# Mutating a nanobody against a DUF3606 domain protein

The starting design was a 113-residue nanobody set against the helices and an adjoining loop of a DUF3606 domain-containing protein from Sphingomonadaceae.

Target sequence: MRQTSPGRTIPMKPMAADPMDAGQQPPVPRDLKRVSVDDPLSAQYWADRFEISQDRLKQAVDAAGADVDAIVRWLDNNR

Starting nanobody: EVQLVESGGGVVQPGGSLRLSCVASRITVSTSIMAWYRQTPGNQRDWLATIYTRGFKLYADSVKGRFTVSRDNAKNTVYLQMNSLRPEDTALYYCRDLDTDYWGQGTLVTVSS

Every structure and binding effect here was predicted by computer, not measured. Numbering runs sequentially along each chain, with no antibody scheme.

CDR2 supplied most of the contacts. Its Tyr52 lay against target Leu32 and Val68, Thr53 and Arg54 met target Asp69, and Phe56 and Leu58 covered a helical patch including target Trp46, Arg49 and Phe50. Binder Ile33 (CDR1) and Leu98 (CDR3) touched Lys33 in the target loop. From the framework, Trp47 rested on target Val28 and Leu32, while Asp61 formed a salt bridge with target Arg49.

## Step 1: Position 54

If arginine 54 was mutated to threonine, binding was predicted to be better. Arginine had held its positive charge near target Arg73. Threonine kept the backbone hydrogen bond to target Asp69, added one through its hydroxyl, and touched target Val72 as well as Arg73. Less repulsion and the new bond plausibly outweighed the loss of binder Leu98's contact with target Leu32. This became the current lead.

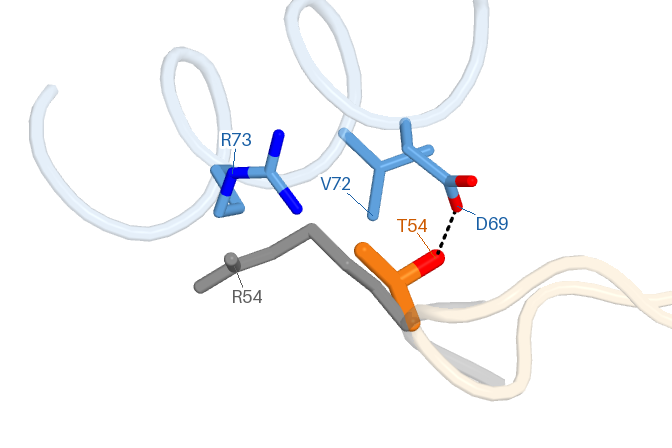
Arginine 54 (gray) to threonine (orange), with target Asp69, Val72 and Arg73 in blue. Each close-up shows one of several predicted models, with close polar atoms joined by dashes; the text follows the consensus of the predictions, so the two can differ.

## Step 2: Positions 28, 33 and 54

In the presence of threonine 28 to asparagine, isoleucine 33 to serine and threonine 54 to arginine, predicted binding appeared greatly diminished. Position 28 had no stable partner either way. Serine gave up isoleucine's contact with target Lys33 and only grazed Asp69, arginine brought its charge back beside target Arg73, and the nanobody shifted. Either change could have contributed, and the lead was kept.

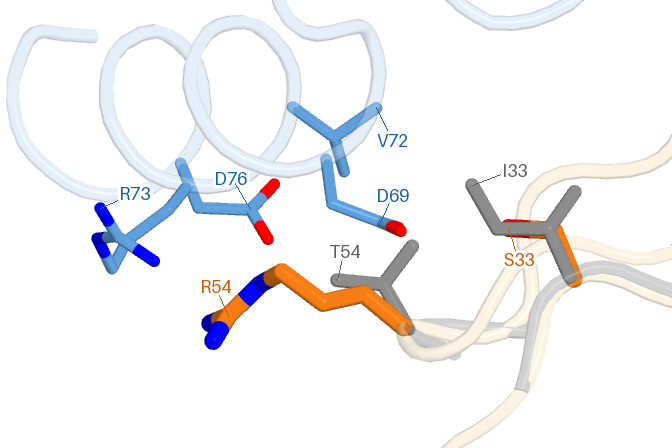
Threonine 54 to arginine and isoleucine 33 to serine, with target Asp69, Val72, Arg73 and Asp76.

## Step 3: Positions 31, 53 and 57

As long as threonine 31 to aspartate, threonine 53 to alanine and lysine 57 to leucine were included, the nanobody was expected to outbind the current lead. The contacts did not explain why. Positions 31 and 57 had no lasting target contact before or after, and alanine lost threonine's packing and side-chain hydrogen bond with target Asp69, keeping only the backbone bond. All three mutations went forward in the new lead.

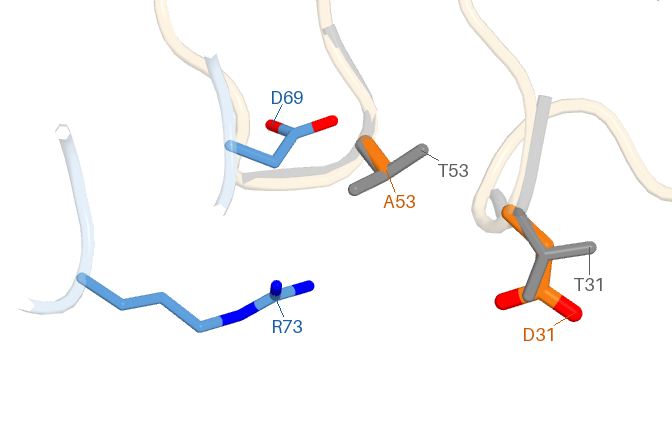
Threonine 53 to alanine and threonine 31 to aspartate, with target Asp69 and Arg73.

## Step 4: Positions 33, 53 and 54

Taken together, isoleucine 33 to asparagine, alanine 53 to threonine and threonine 54 to histidine appeared to strongly disfavor binding in the model. No reliable placement emerged, so the new contacts were unknown. The set had removed both the nonpolar side chain against target Lys33 and Thr54's hydroxyl at target Asp69, and it was dropped.

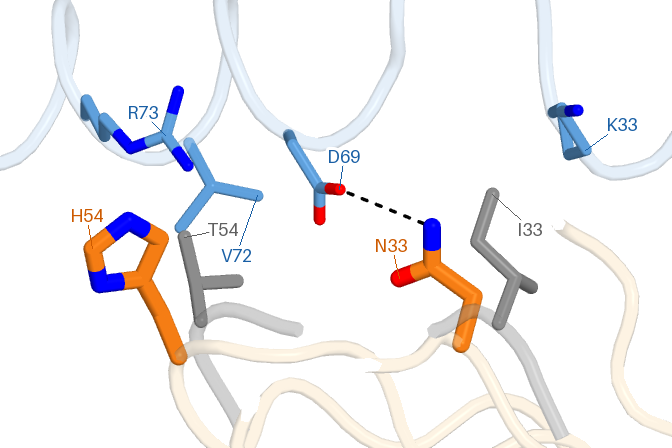
Threonine 54 to histidine and isoleucine 33 to asparagine, with target Lys33, Asp69, Val72 and Arg73.

## Step 5: Positions 33, 53 and 56

Modeling suggested that isoleucine 33 to glutamate, alanine 53 to methionine and phenylalanine 56 to valine greatly loosened binding versus the current lead, leaving the pose uncertain. The phenyl ring had covered target Phe50, Val68 and Val72, a hydrophobic patch that valine was probably too short to span. The new charge at 33 or bulk at 53 may also have mattered.

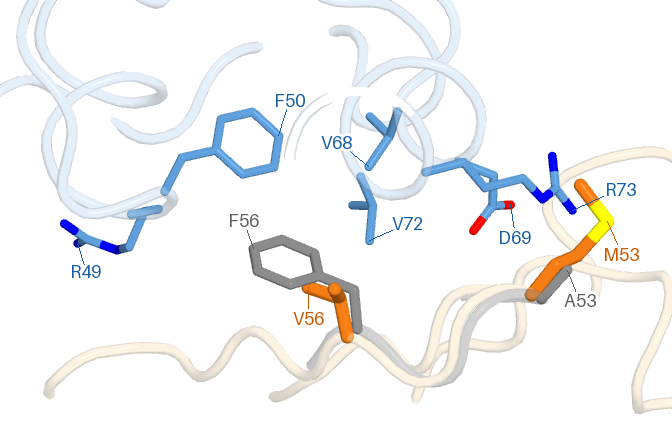
Phenylalanine 56 to valine and alanine 53 to methionine, with target Phe50, Val68, Asp69 and Val72.

## Step 6: Position 52

For tyrosine 52 to leucine, computed binding went down sharply, and the nanobody could not be placed with confidence. Tyrosine had lain against target Leu32 and Val68 while hydrogen-bonding to the Leu32 backbone, linking the loop to a helix. Leucine has neither ring nor hydroxyl, so hydrophobicity alone was apparently not enough.

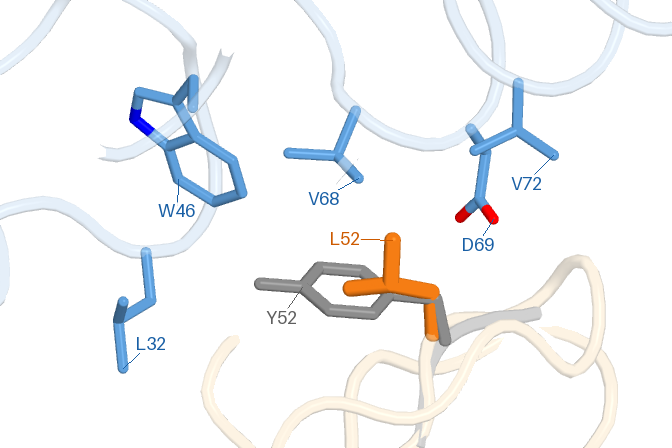
Tyrosine 52 to leucine, with target Leu32, Trp46, Val68, Asp69 and Val72.

## Step 7: Positions 50, 58 and 98

If threonine 50 to valine, leucine 58 to phenylalanine and leucine 98 to isoleucine were combined, binding was expected to be far poorer. Val50 and Ile98 both settled against target Leu32, and Phe58 kept leucine's partners, target Trp46 and Arg49. However, position 98 lost its backbone hydrogen bond to target Lys33 and the binder moved, which may have cost more than the extra packing returned.

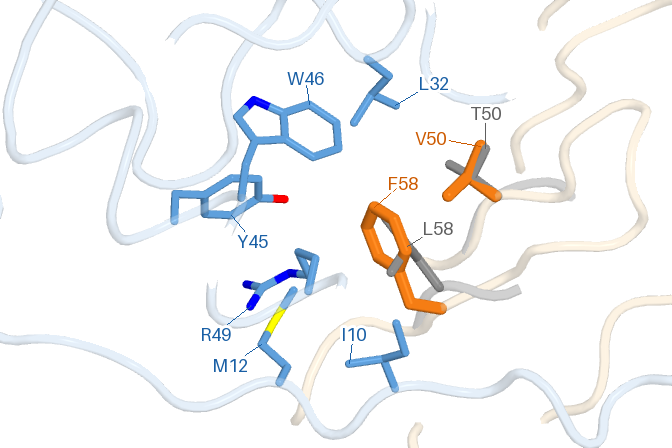
Leucine 58 to phenylalanine and threonine 50 to valine, with target Leu32, Tyr45, Trp46 and Arg49.

## Step 8: Position 52

With tyrosine 52 mutated to arginine, modeled binding appeared much diminished, and no dependable pose was found. Arginine can donate hydrogen bonds, but its flexible, charged chain was presumably a poor substitute for a ring against nonpolar target Leu32 and Val68.

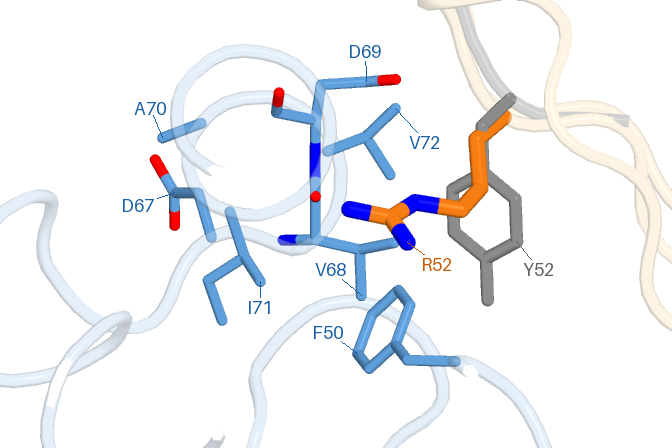
Tyrosine 52 to arginine, with target Phe50, Val68, Asp69 and Val72.

## Step 9: Position 32

With serine 32 to histidine included, the nanobody was predicted to track the current lead closely. Neither side chain at this CDR1 position engaged the target consistently, which fits the neutral result. Binder Tyr52 picked up a contact with target Asp69 to no evident benefit, and serine stayed.

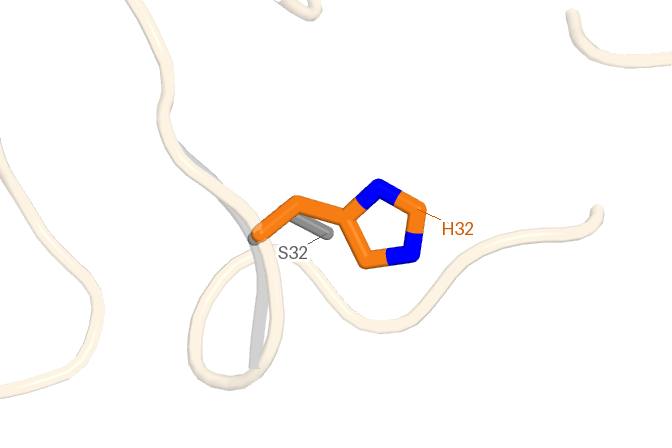
Serine 32 to histidine, with no target residue near enough to draw.

## Step 10: Positions 33, 56 and 98

Taken as a set, isoleucine 33 to valine, phenylalanine 56 to leucine and leucine 98 to isoleucine were predicted to disfavor binding. Val33 lost target Lys33, Leu56 traded target Val68 for Arg49, and Ile98 still touched Lys33 but without the backbone hydrogen bond.

The nanobody also repositioned. Among other gains, its Leu57 made a backbone hydrogen bond to target Arg49, but its Asp61 lost the salt bridge to that residue. Three conservative swaps together rearranged the interface, suggesting that shape mattered as well as hydrophobicity.

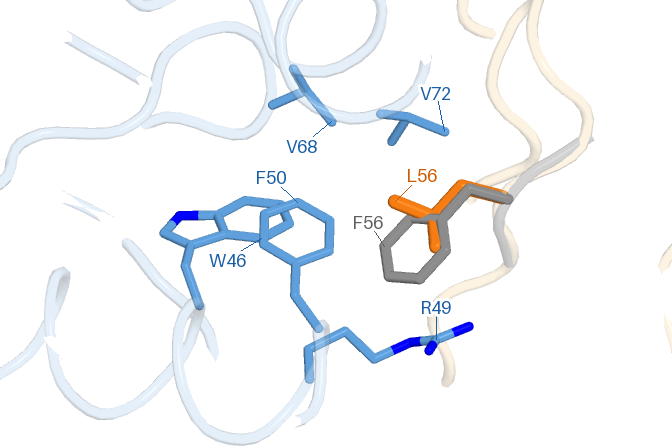
Phenylalanine 56 to leucine, with target Trp46, Arg49, Phe50, Val68 and Val72.

## Step 11: Position 52

The model suggested that tyrosine 52 to methionine, versus the current lead, loosened binding severely. The resulting pose was unreliable. Methionine adapts well to nonpolar surfaces, but it probably could not replace the flat ring or the hydrogen bond to the backbone of target Leu32.

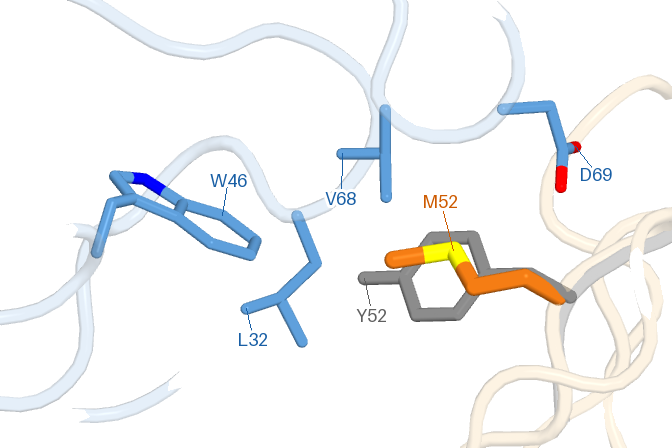
Tyrosine 52 to methionine, with target Leu32, Trp46, Val68 and Asp69.

## Step 12: Positions 53, 54 and 99

For alanine 53 to threonine, threonine 54 to arginine and aspartate 99 to asparagine, predicted binding went far down. Thr53 regained its side-chain hydrogen bond to target Asp69, but Arg54 again sat near target Arg73. Asn99 lost aspartate's faint contact with target Lys33, and the pose changed. Adding a positive charge and removing a negative one near these basic residues was a plausible cause.

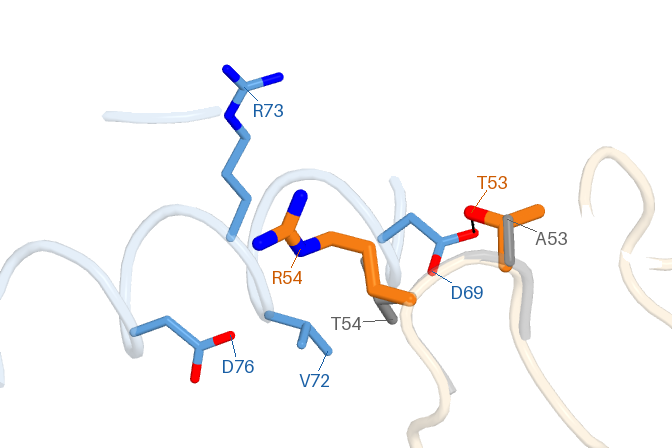
Threonine 54 to arginine and alanine 53 to threonine, with target Asp69, Val72, Arg73 and Asp76.

## Step 13: Positions 33, 58 and 99

If isoleucine 33 to valine, leucine 58 to phenylalanine and aspartate 99 to proline were introduced, binding was computed to be much poorer. Phe58 reached target Phe50 and Pro99 leaned on target Lys33, but Val33 no longer held Lys33 and binder Phe56 lost target Val68. The larger ring at 58 may have disturbed Phe56, though no mutation here was tested alone.

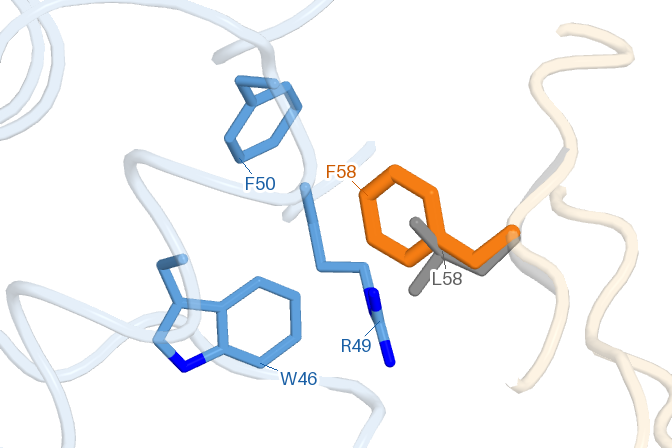
Leucine 58 to phenylalanine, with target Trp46, Arg49 and Phe50.

## Step 14: Position 98

In the presence of leucine 98 to arginine, predicted binding appeared heavily diminished, with no trustworthy placement. Leucine had rested against target Lys33 and made a backbone hydrogen bond to it. A positive side chain there would likely have repelled the lysine.

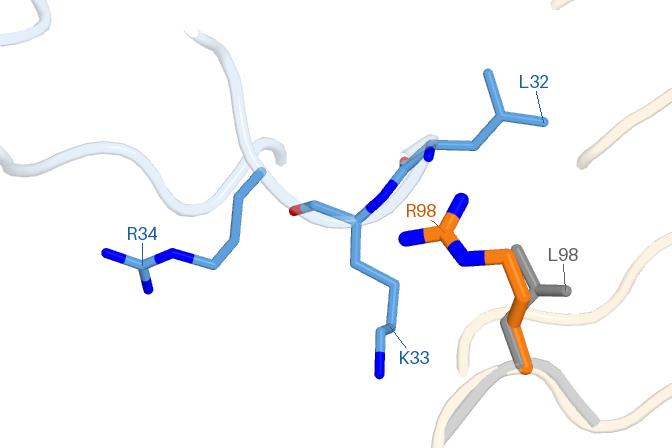
Leucine 98 to arginine, with target Leu32, Lys33 and Arg34.

## Step 15: Positions 52, 54 and 98

Together, tyrosine 52 to threonine, threonine 54 to alanine and leucine 98 to methionine were expected to leave the binder far behind the current lead. Its position on the target was unresolved. Alanine removed the hydroxyl that had bonded to target Asp69, but given the earlier single mutations at 52, losing the tyrosine could have been enough.

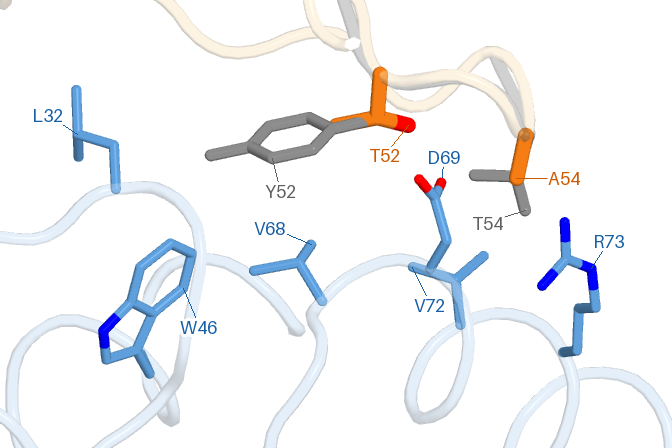
Threonine 54 to alanine and tyrosine 52 to threonine, with target Leu32, Val68, Asp69 and Arg73.

## Step 16: Position 98

Taken on its own, leucine 98 to methionine appeared neutral for predicted binding. Methionine kept both the packing and the backbone hydrogen bond with target Lys33, as suits a flexible nonpolar chain beside lysine's hydrocarbon stem. That pointed to the other mutations as the likelier trouble in step 15. The lead retained leucine.

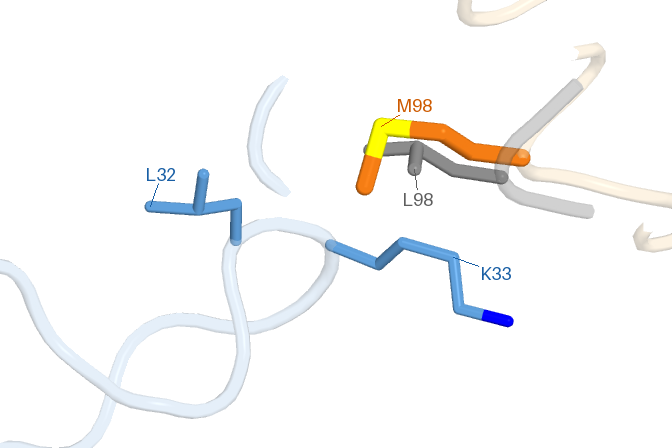
Leucine 98 to methionine, with target Leu32 and Lys33.

## Step 17: Positions 53, 54 and 101

The modeled complex suggested that alanine 53 to threonine, threonine 54 to arginine and aspartate 101 to asparagine greatly loosened binding versus the current lead. Yet contacts were gained, including Thr53's side-chain bond to target Asp69 and a salt bridge from Arg54 to target Asp76. Position 101 had no stable partner in either form. Repulsion between Arg54 and target Arg73 may have contributed, but the contacts otherwise left the drop unexplained.

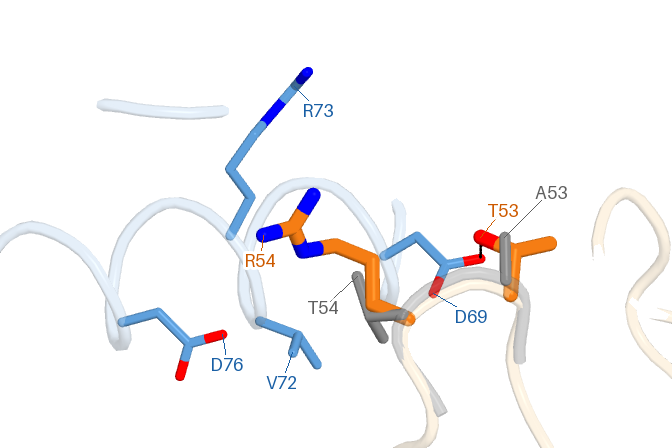
Threonine 54 to arginine and alanine 53 to threonine, beside target Asp69, Val72, Arg73 and Asp76.

## What this target wants

The best design was the lead from step 3, carrying threonine 31 to aspartate, threonine 53 to alanine, arginine 54 to threonine and lysine 57 to leucine. It was predicted to bind far better than the start, with a confidently modeled interface.

Final nanobody: EVQLVESGGGVVQPGGSLRLSCVASRITVSDSIMAWYRQTPGNQRDWLATIYATGFLLYADSVKGRFTVSRDNAKNTVYLQMNSLRPEDTALYYCRDLDTDYWGQGTLVTVSS

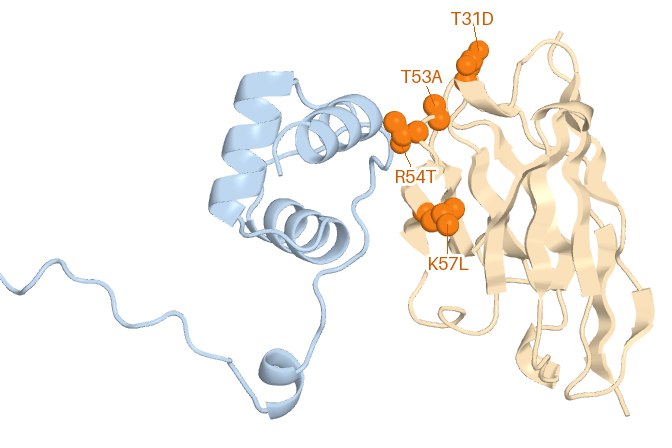
The final complex, with the target pale blue, the binder pale orange and the mutated side chains as orange spheres.

The predictions favored tyrosine at binder position 52, spanning target Leu32 and Val68, and small, neutral threonine at 54, bonding to target Asp69. At 53, alanine's backbone bond sufficed. Position 98 accepted leucine or methionine, both preserving the backbone bond to target Lys33.

Support for nonpolar Ile33 against that lysine, and for Phe56 and Leu58 on the helical patch, came only from combined mutations. Framework Trp47 and Asp61 also carried contacts but were never varied.

The predictions argued against replacing Tyr52 or placing positive charge beside target Lys33 or Arg73. Less certainly, they disfavored smaller side chains at binder positions 33 and 56, phenylalanine at 58 and isoleucine at 98.